User: The target ends in a leucine, and the starting nanobody meets it with CDR1, CDR2 and a framework arginine. The target is YcgF, a blue light- and temperature-regulated antirepressor from Vibrio, possibly just one domain of it.

Target: MIRLLYYSKVSREMTMMDLKGILDVARKNNHQRGITGMLCFDNEYFLQILEGEPTTVSELFLIIGNDERHHDVTIMSVQSVEKRAFGEWNIGYAGSSEALQTQLAALMIDTFDPTVLNNKQAAALLYELSKTQTSL

Starting nanobody: QVQLQESGGGLVQAGGSLRLSCAASGSIVSFQSMGWYRQAPGKQRELVAVILLGGTDYADSVKGRFTISRDNAKNTVYLQMDSLRPEDTAVYYCNADNFNRGDTDYWGQGTQVTVSS

A model of the two together, with the target as the first chain:
């Protein structure tokens, strides 16, 4: 099983209505494909982890890479893993919130910008958000 | 075992107001998304208002007239609809999603809103 970490930049302003549409499609597809993961979005950047079978994750990543709603899709890491770290979520979601700001502060990061995070920081951010996620 | 129950629909004159309620019942639930969809006769269901972690948003056709809100103590989501127009006539559906592995989202049965001119 692999865990793939990537970031991307939105092609244009992303509304919460747009994001809801993305999450709906992603949840359905990830469920059908046995994929788990976590998505963070703050108005400019997506940061995401995907876990699943190597071929399945690779096929999904190609679909993601061809989506016009974002660009500069950049793999940060790919790992072979024995266990899921995000197994509770077909797609966990964290947006601009107090929880995101708390985790950024704990990592000594001023703002959410995946282009300046190293792989360990980005993975740690997503993991902590997945474990500290509050319901609405 | 989660159930969503909508209420507050009905007939109203153009320019009037209605408040829809959506109460969640059943097992203890944790939602990442709550919102309202509507479907007019012969049209596709459309999202009109959403609460996500990070904020709320609205379809352009209802911005400034509709307000989504939540009462955590009552496990209830509201849609305040002001300055109603005949084109707002539809069945309104409550939706909630927790994005958990293997779960689906949840839908209410819908409540009819009819706006007469």
């Amino acid at each position: 099983m692999i865990r793939l970490l990537y970031y991307s930049k939105v092609s244009r302003e992303m509304t919460m209505m747009d994001l809801k549409g993305i999450l709906d499609v992603a949840r359905k597809n990830n469920h059908q494909r046995g994929i788990t993961g976590m998505l963070c979005f703050d108005n400019e950047y997506f940061l995401q982890i995907l876990e699943g079978e190597p071929t399945t994750v690779s096929e999904l990543f190609l679909i993601i890479g061809n989506d016009e709603r974002h660009h500069d899709v950049t793999i940060m890491s790919v790992q072979s893993v024995e266990k899921r770290a995000f197994g509770e979520w077909n797609i966990g979601y964290a947006g601009s919130s107090e929880a995101l700001q708390t985790q950024l502060a704990a990592l000594m990061i001023d703002t959410f910008d995946p282009t300046v995070l190293n792989n360990k920081q980005a993975a740690a951010l997503l993991y902590e958000l997945s474990k500290t996620q509050t319901s609405l | 075992q989660v159930q969503l129950q909508e209420s507050g629909g009905g007939l109203v004159q153009a320019g009037g107001s209605l408040r829809l309620s959506c109460a969640a019942s059943g097992s203890i639930v944790s939602f990442q998304s709550m919102g309202w969809y509507r479907q007019a006769p012969g049209k596709q269901r459309e999202l009109v208002a959403v609460i996500l972690l990070g904020g709320t948003d609205y379809a352009d056709s209802v911005k400034g007239r509709f307000t989504i809100s939540r009462d955590n103590a009552k496990n209830t989501v509201y849609l305040q609809m002001d300055s109603l127009r005949p084109e707002d006539t539809a069945v309104y559906y409550c939706n909630a999603d927790n994005f958990n592995r293997g779960d689906t989202d949840y839908w209410g049965q819908g409540t009819q809103v009819t706006v007469s001119s």

How should I read the comparisons?

Expert: All structures and binding effects here are computed, not measured. Numbering is sequential along each chain, without an antibody scheme. Each variant changes the running best nanobody, and only improvements carry forward.

User: Do p.Ala59Gly in CDR2 and p.Asn100Pro in CDR3 make the association less stable?

Expert: Yes, it is predicted to be far less stable. Both original residues only graze the target, yet the variant has no reliable docked position. Glycine loosens a backbone and proline restricts it, so either might disturb loop shape.

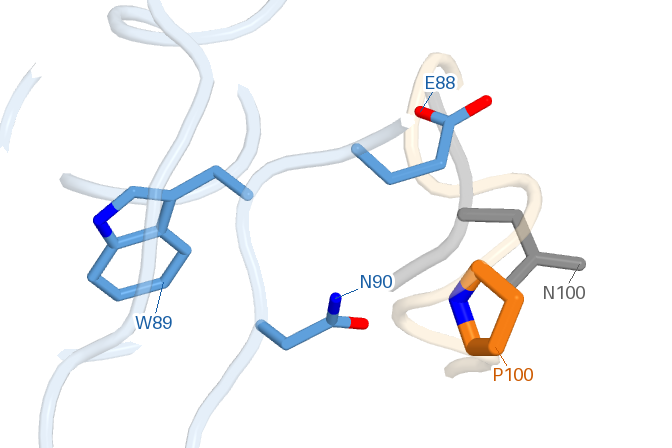
p.Asn100Pro near target Glu88, Trp89 and Asn90, with the old side chain gray, the new one orange and target residues blue. These views use one predicted model apiece and draw its polar contacts as dashes; some don't hold up in repeat predictions, and the text doesn't count them.

User: Is p.Phe99Tyr in CDR3 favourable or unfavourable?

Expert: Favourable, by prediction. The ring keeps its packing on target Leu23 and Arg27 and the backbone its hydrogen bond with Asn90. Tyrosine adds contact with target Ile91 and a hydrogen bond to Asp24, suggesting its hydroxyl suits this partly polar surface. This becomes the running best.

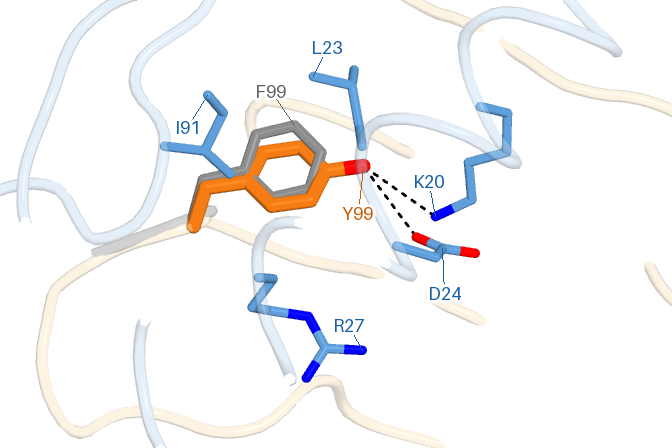
p.Phe99Tyr with target Leu23, Asp24, Arg27 and Ile91.

User: Characterise the effect of p.Ser30Asp in CDR1.

Expert: Predicted binding suffers. Both residues rest against target Ser135, so the contacts do not explain the loss.

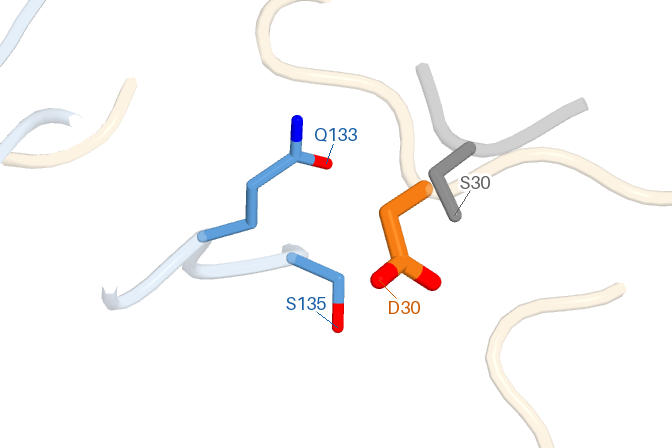
p.Ser30Asp with target Gln133 and Ser135.

User: Predict the consequence of p.Gln32Asp in CDR1 with p.Asp105Glu in CDR3.

Expert: Engagement is expected to weaken. Glu105 forms salt bridges with target Arg27 and Lys28, where aspartate hardly made contact. But position 32 gives up its packing on target Trp89 and Gln133 and its hydrogen bond to the latter.

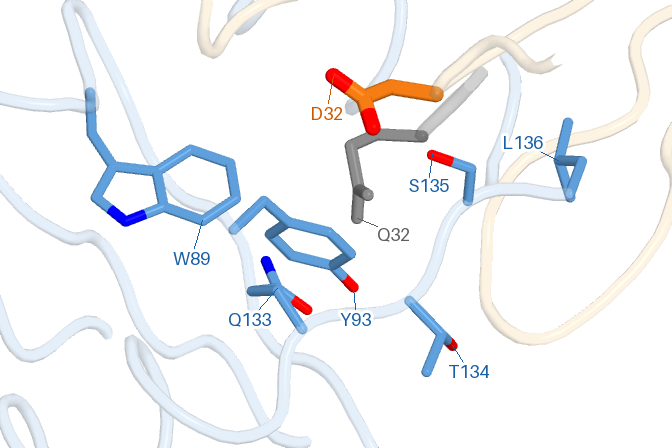
p.Gln32Asp with target Trp89, Gln133, Ser135 and Leu136.

User: Does p.Gln32Asp alone make the association less stable?

Expert: Yes, much less stable in the prediction. The same contacts go, and binder Leu53 again loses its backbone hydrogen bond to target Tyr93. A shorter, charged side chain seems a poor substitute here, and Glu105 apparently softened the loss in the paired variant.

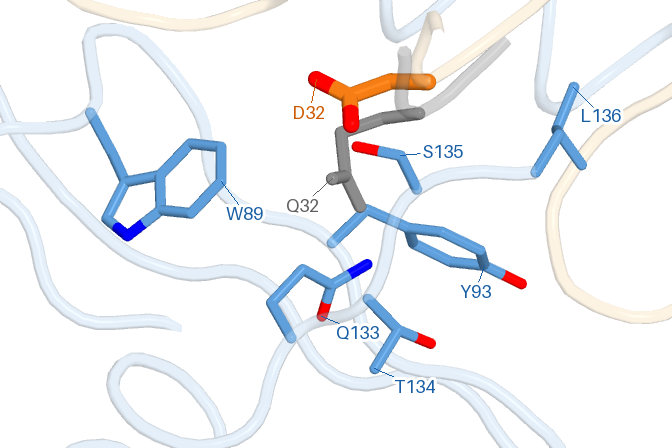
p.Gln32Asp with target Trp89, Tyr93 and Gln133.

User: Is p.Gly55Trp in CDR2 with p.Asn98Ser in CDR3 favourable or unfavourable?

Expert: The prediction is unfavourable. Tryptophan gains packing on target Met16, but binder Val50 loses its own, while position 98 drops its faint contact with target Trp89. The large ring may displace its neighbours, though neither change is tested alone.

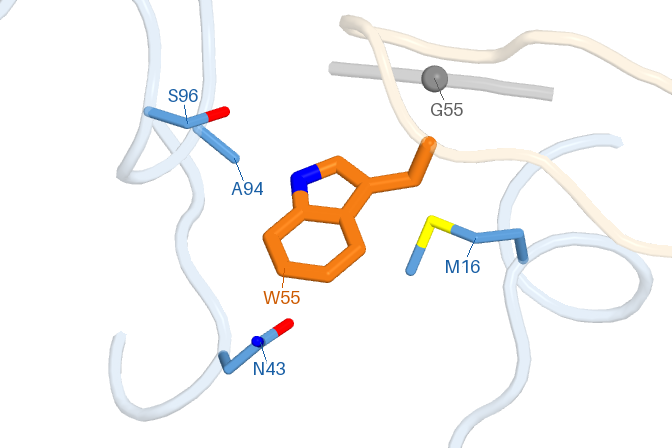
p.Gly55Trp with target Met16, Ala94 and Ser96.

User: Characterise the effect of p.Tyr99Thr.

Expert: Modelled binding suffers badly. Threonine packs only on target Trp89, giving up tyrosine's contacts with Leu23, Arg27 and Ile91 and both hydrogen bonds. Binder Leu52 also leaves target Lys20 and Leu23, so the disruption appears to spread.

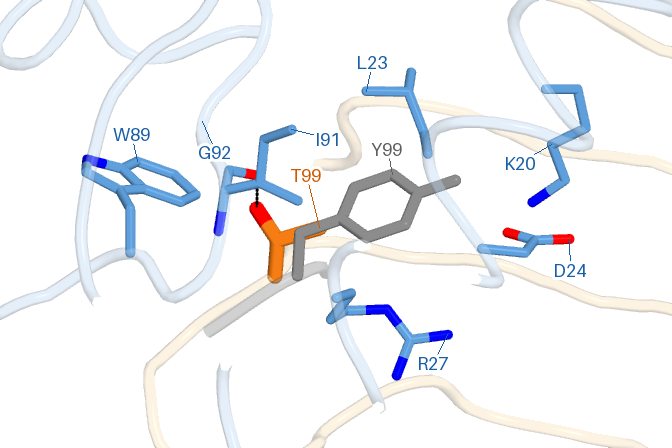
p.Tyr99Thr with target Leu23, Asp24, Arg27 and Trp89.

User: Predict the consequence of p.Asp97Ala with p.Tyr99Ala, both in CDR3.

Expert: Stronger engagement is predicted, and this becomes the running best. Both alanines make only glancing contact. Losing Asp97 costs a salt bridge with target Arg27 but removes a negative charge beside target Asp24. Binder Gln32 shifts onto target Leu23 and hydrogen bonds to the Ile91 backbone, taking over partners of the tyrosine. That rearrangement may explain why the ring is dispensable here, but neither change can be credited separately.

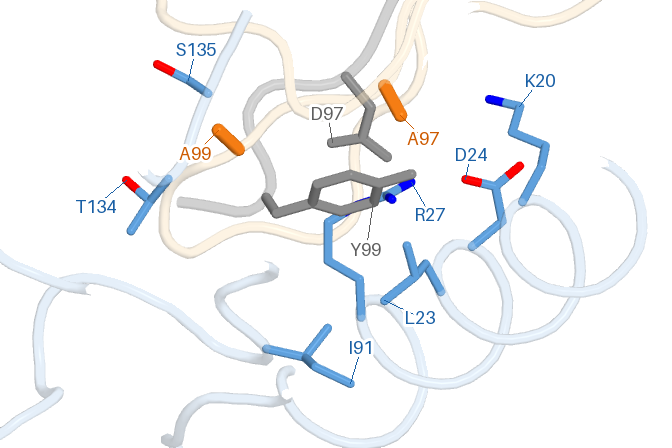
p.Asp97Ala and p.Tyr99Ala with target Leu23, Asp24, Arg27 and Ile91.

User: Do p.Tyr58Val in CDR2 and p.Thr104Ala in CDR3 make the association less stable?

Expert: No, predicted stability is about the same. Before and after, position 58 just brushes target Met17 and position 104 target Arg27, so both look peripheral. The changes are not kept.

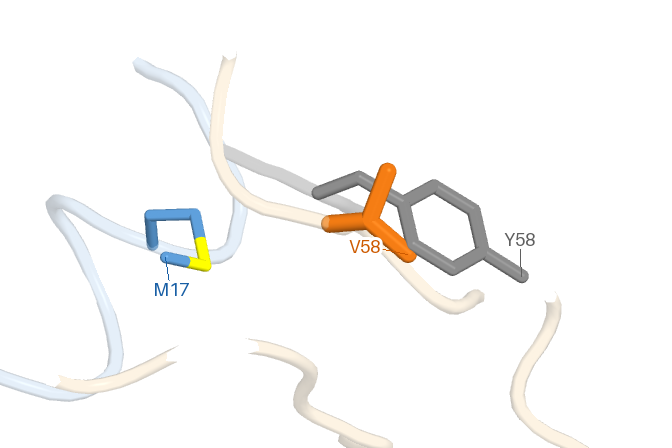
p.Tyr58Val with target Met17.

User: Is p.Leu53Tyr in CDR2 with p.Gly102Met in CDR3 favourable or unfavourable?

Expert: Strongly unfavourable, as computed. Leucine packs on target Tyr93 and the tail from Gln133 to Leu136. Tyrosine keeps Tyr93 and reaches Ala94 and Thr132, but abandons those tail contacts, and binder Phe31 loses its backbone bond with target Leu136. Met102 also lacks glycine's backbone bond to target Asn90. Either enlargement could be responsible.

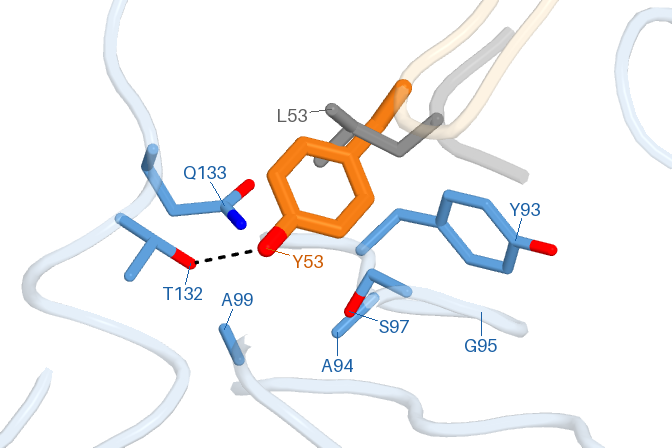
p.Leu53Tyr with target Tyr93, Ala94, Thr132 and Gln133.

User: Characterise the effect of p.Asn100Asp with p.Asp105His, both in CDR3.

Expert: Predicted binding is essentially unaltered, so neither is kept. Position 100 stays marginal. His105 trades salt bridges with target Arg27 and Lys28 for a hydrogen bond to Arg27, while removing a like charge near Asp24. These effects may cancel.

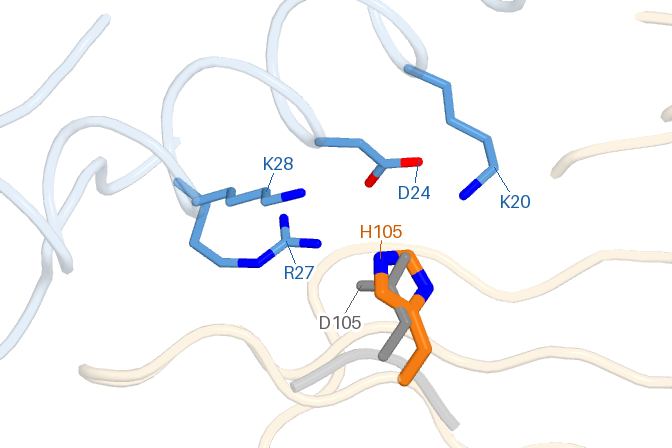
p.Asp105His with target Asp24, Arg27 and Lys28.

User: Predict the consequence of p.Ser33Glu in CDR1.

Expert: The prediction is far weaker engagement. Serine hydrogen bonds to target Lys20. Glutamate forms salt bridges with Lys20 and Arg27 but sits close to the target's acidic Asp24, and binder Gln32 loses its hold on target Leu23 and Ile91. Repulsion and crowding plausibly outweigh the new bridges.

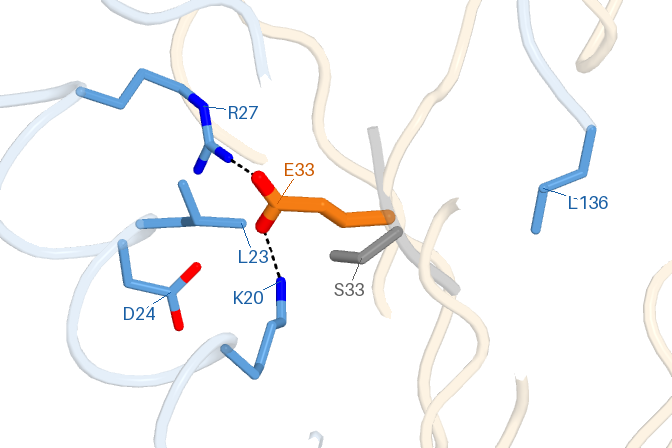
p.Ser33Glu with target Lys20, Leu23, Asp24 and Arg27.

User: Does p.Gln32Met make the association less stable?

Expert: Yes, the modelled association is less stable. Methionine packs on target Leu23 and Ile91, but loses Tyr93 and the hydrogen bond to the Ile91 backbone. Together with the aspartate result, this suggests the position needs both glutamine's reach and its neutral amide.

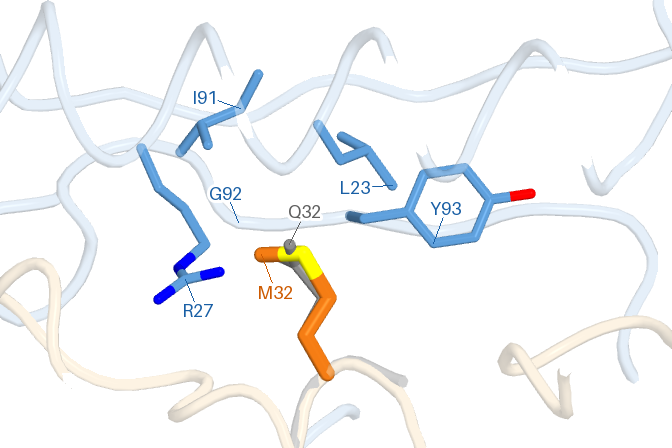
p.Gln32Met with target Leu23, Ile91 and Tyr93.

User: Is p.Asp103Asn in CDR3 favourable or unfavourable?

Expert: Neither; it looks neutral in the prediction and is not kept. Both side chains lie against target Lys28 and His31, so the charge seems to add little.

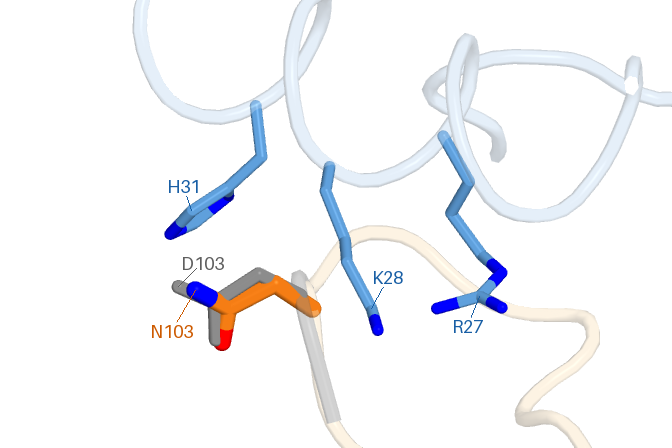
p.Asp103Asn with target Lys28 and His31.

User: Characterise the effect of p.Leu52Phe in CDR2 with p.Asp105Glu.

Expert: Binding is predicted to suffer. Phenylalanine keeps target Met16 and swaps Leu19 for Lys20, Leu23 and Tyr93, the very residues that binder Ser33, Gln32 and Leu53, respectively, stop packing on. The ring may crowd them out, but Glu105 also loses the salt bridge to target Arg27, so the cause is uncertain.

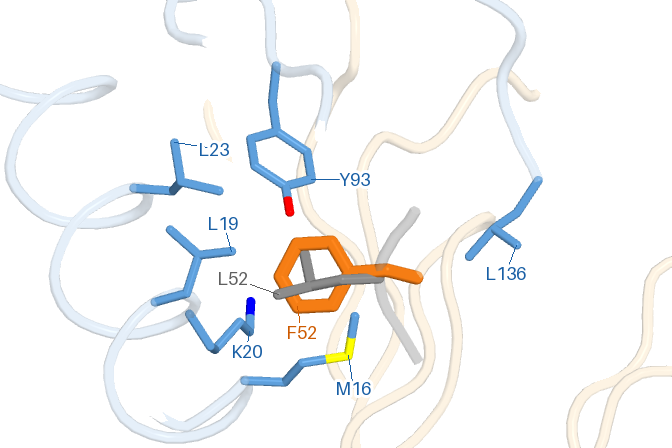
p.Leu52Phe with target Met16, Leu19, Lys20, Leu23 and Tyr93.

User: Predict the consequence of p.Asp57Glu in CDR2.

Expert: Weaker engagement is expected. Glutamate keeps the hydrogen bond to the target Met16 backbone and the packing on Met16 and Met17, and adds Thr15. The contacts offer no explanation, though a longer, more flexible side chain may cost more to hold still.

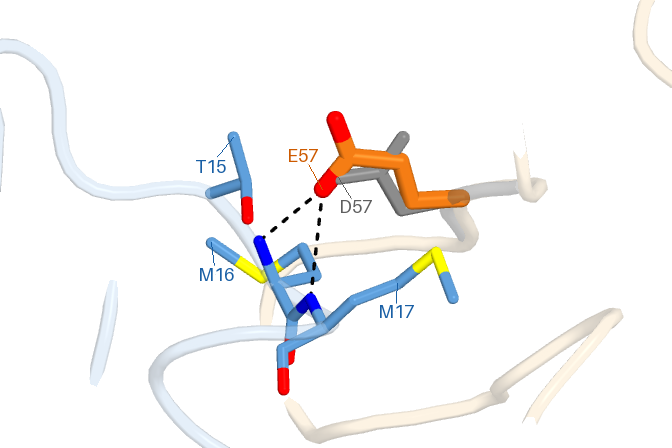
p.Asp57Glu with target Thr15, Met16 and Met17.

User: Does p.Ala97Leu make the association less stable?

Expert: Yes, predicted stability falls. Leucine packs on target Arg27, which alanine only skims, but binder Tyr37 loses contact with target Lys20 and binder Asp105 its salt bridge with target Lys28. Hydrophobic bulk seems ill suited to this charged patch.

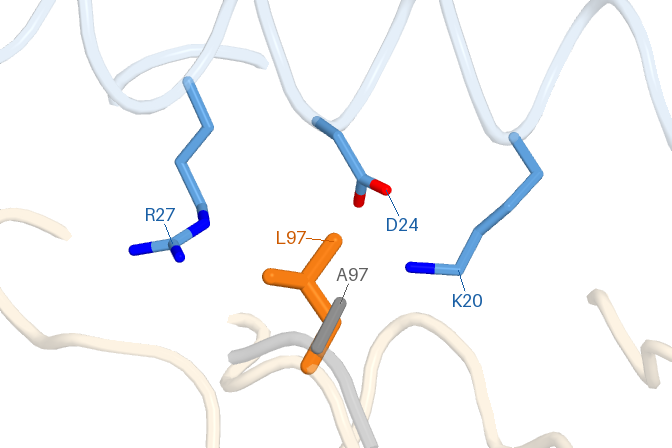
p.Ala97Leu with target Lys20, Asp24 and Arg27.

User: Which design is best overall?

Expert: The one with p.Asp97Ala and p.Phe99Ala relative to the start, reached by way of Tyr99. It is predicted to bind far better than the starting nanobody, with a confidently modelled interface.

Final nanobody: QVQLQESGGGLVQAGGSLRLSCAASGSIVSFQSMGWYRQAPGKQRELVAVILLGGTDYADSVKGRFTISRDNAKNTVYLQMDSLRPEDTAVYYCNAANANRGDTDYWGQGTQVTVSS

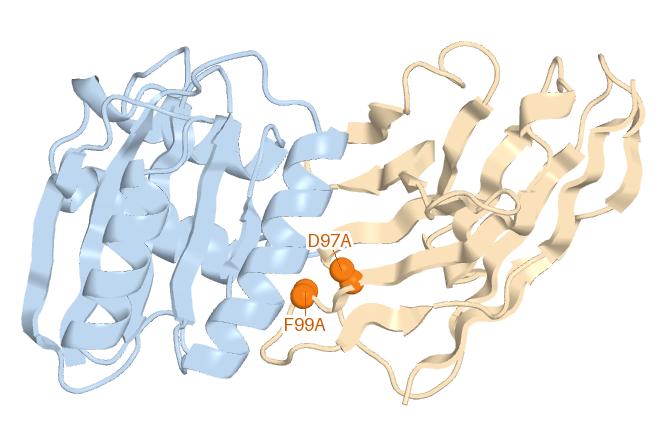
The whole final complex, with the target pale blue, the binder pale orange and side chains that differ from the start as orange spheres.

User: What does this target want from a binder?

Expert: The predictions favour hydrophobic cover at two places. Binder Leu47, Val50 and Leu52 cover the target helix around Met16 to Lys20, with Asp57, preferred over glutamate, bonding to its backbone. Binder Met34, Ile51 and Leu53 pack on the target's terminal Leu136, while binder Phe31 and Arg70 hydrogen bond to its backbone. Of these, only positions 52, 53 and 57 are varied.

Between those patches, the predictions favour glutamine at binder position 32, reaching the target Ile91 backbone, and a small polar serine at 33, facing target Lys20. In CDR3, Arg101 and Gly102 make backbone bonds with target Glu88 and Asn90. Paired alanines do best at binder 97 and 99; with Asp97 present, tyrosine leads phenylalanine, and threonine does poorly. Binder positions 58, 103 and 104 look tolerant of the changes tried.

The predictions argue against acids at binder 30, 32 and 33 and leucine at 97. Less certainly, since they come in pairs, they discourage larger residues at 52, 53, 55 and 102, and glycine at 59 with proline at 100. An added contact or salt bridge is a poor guide when neighbouring residues lose theirs.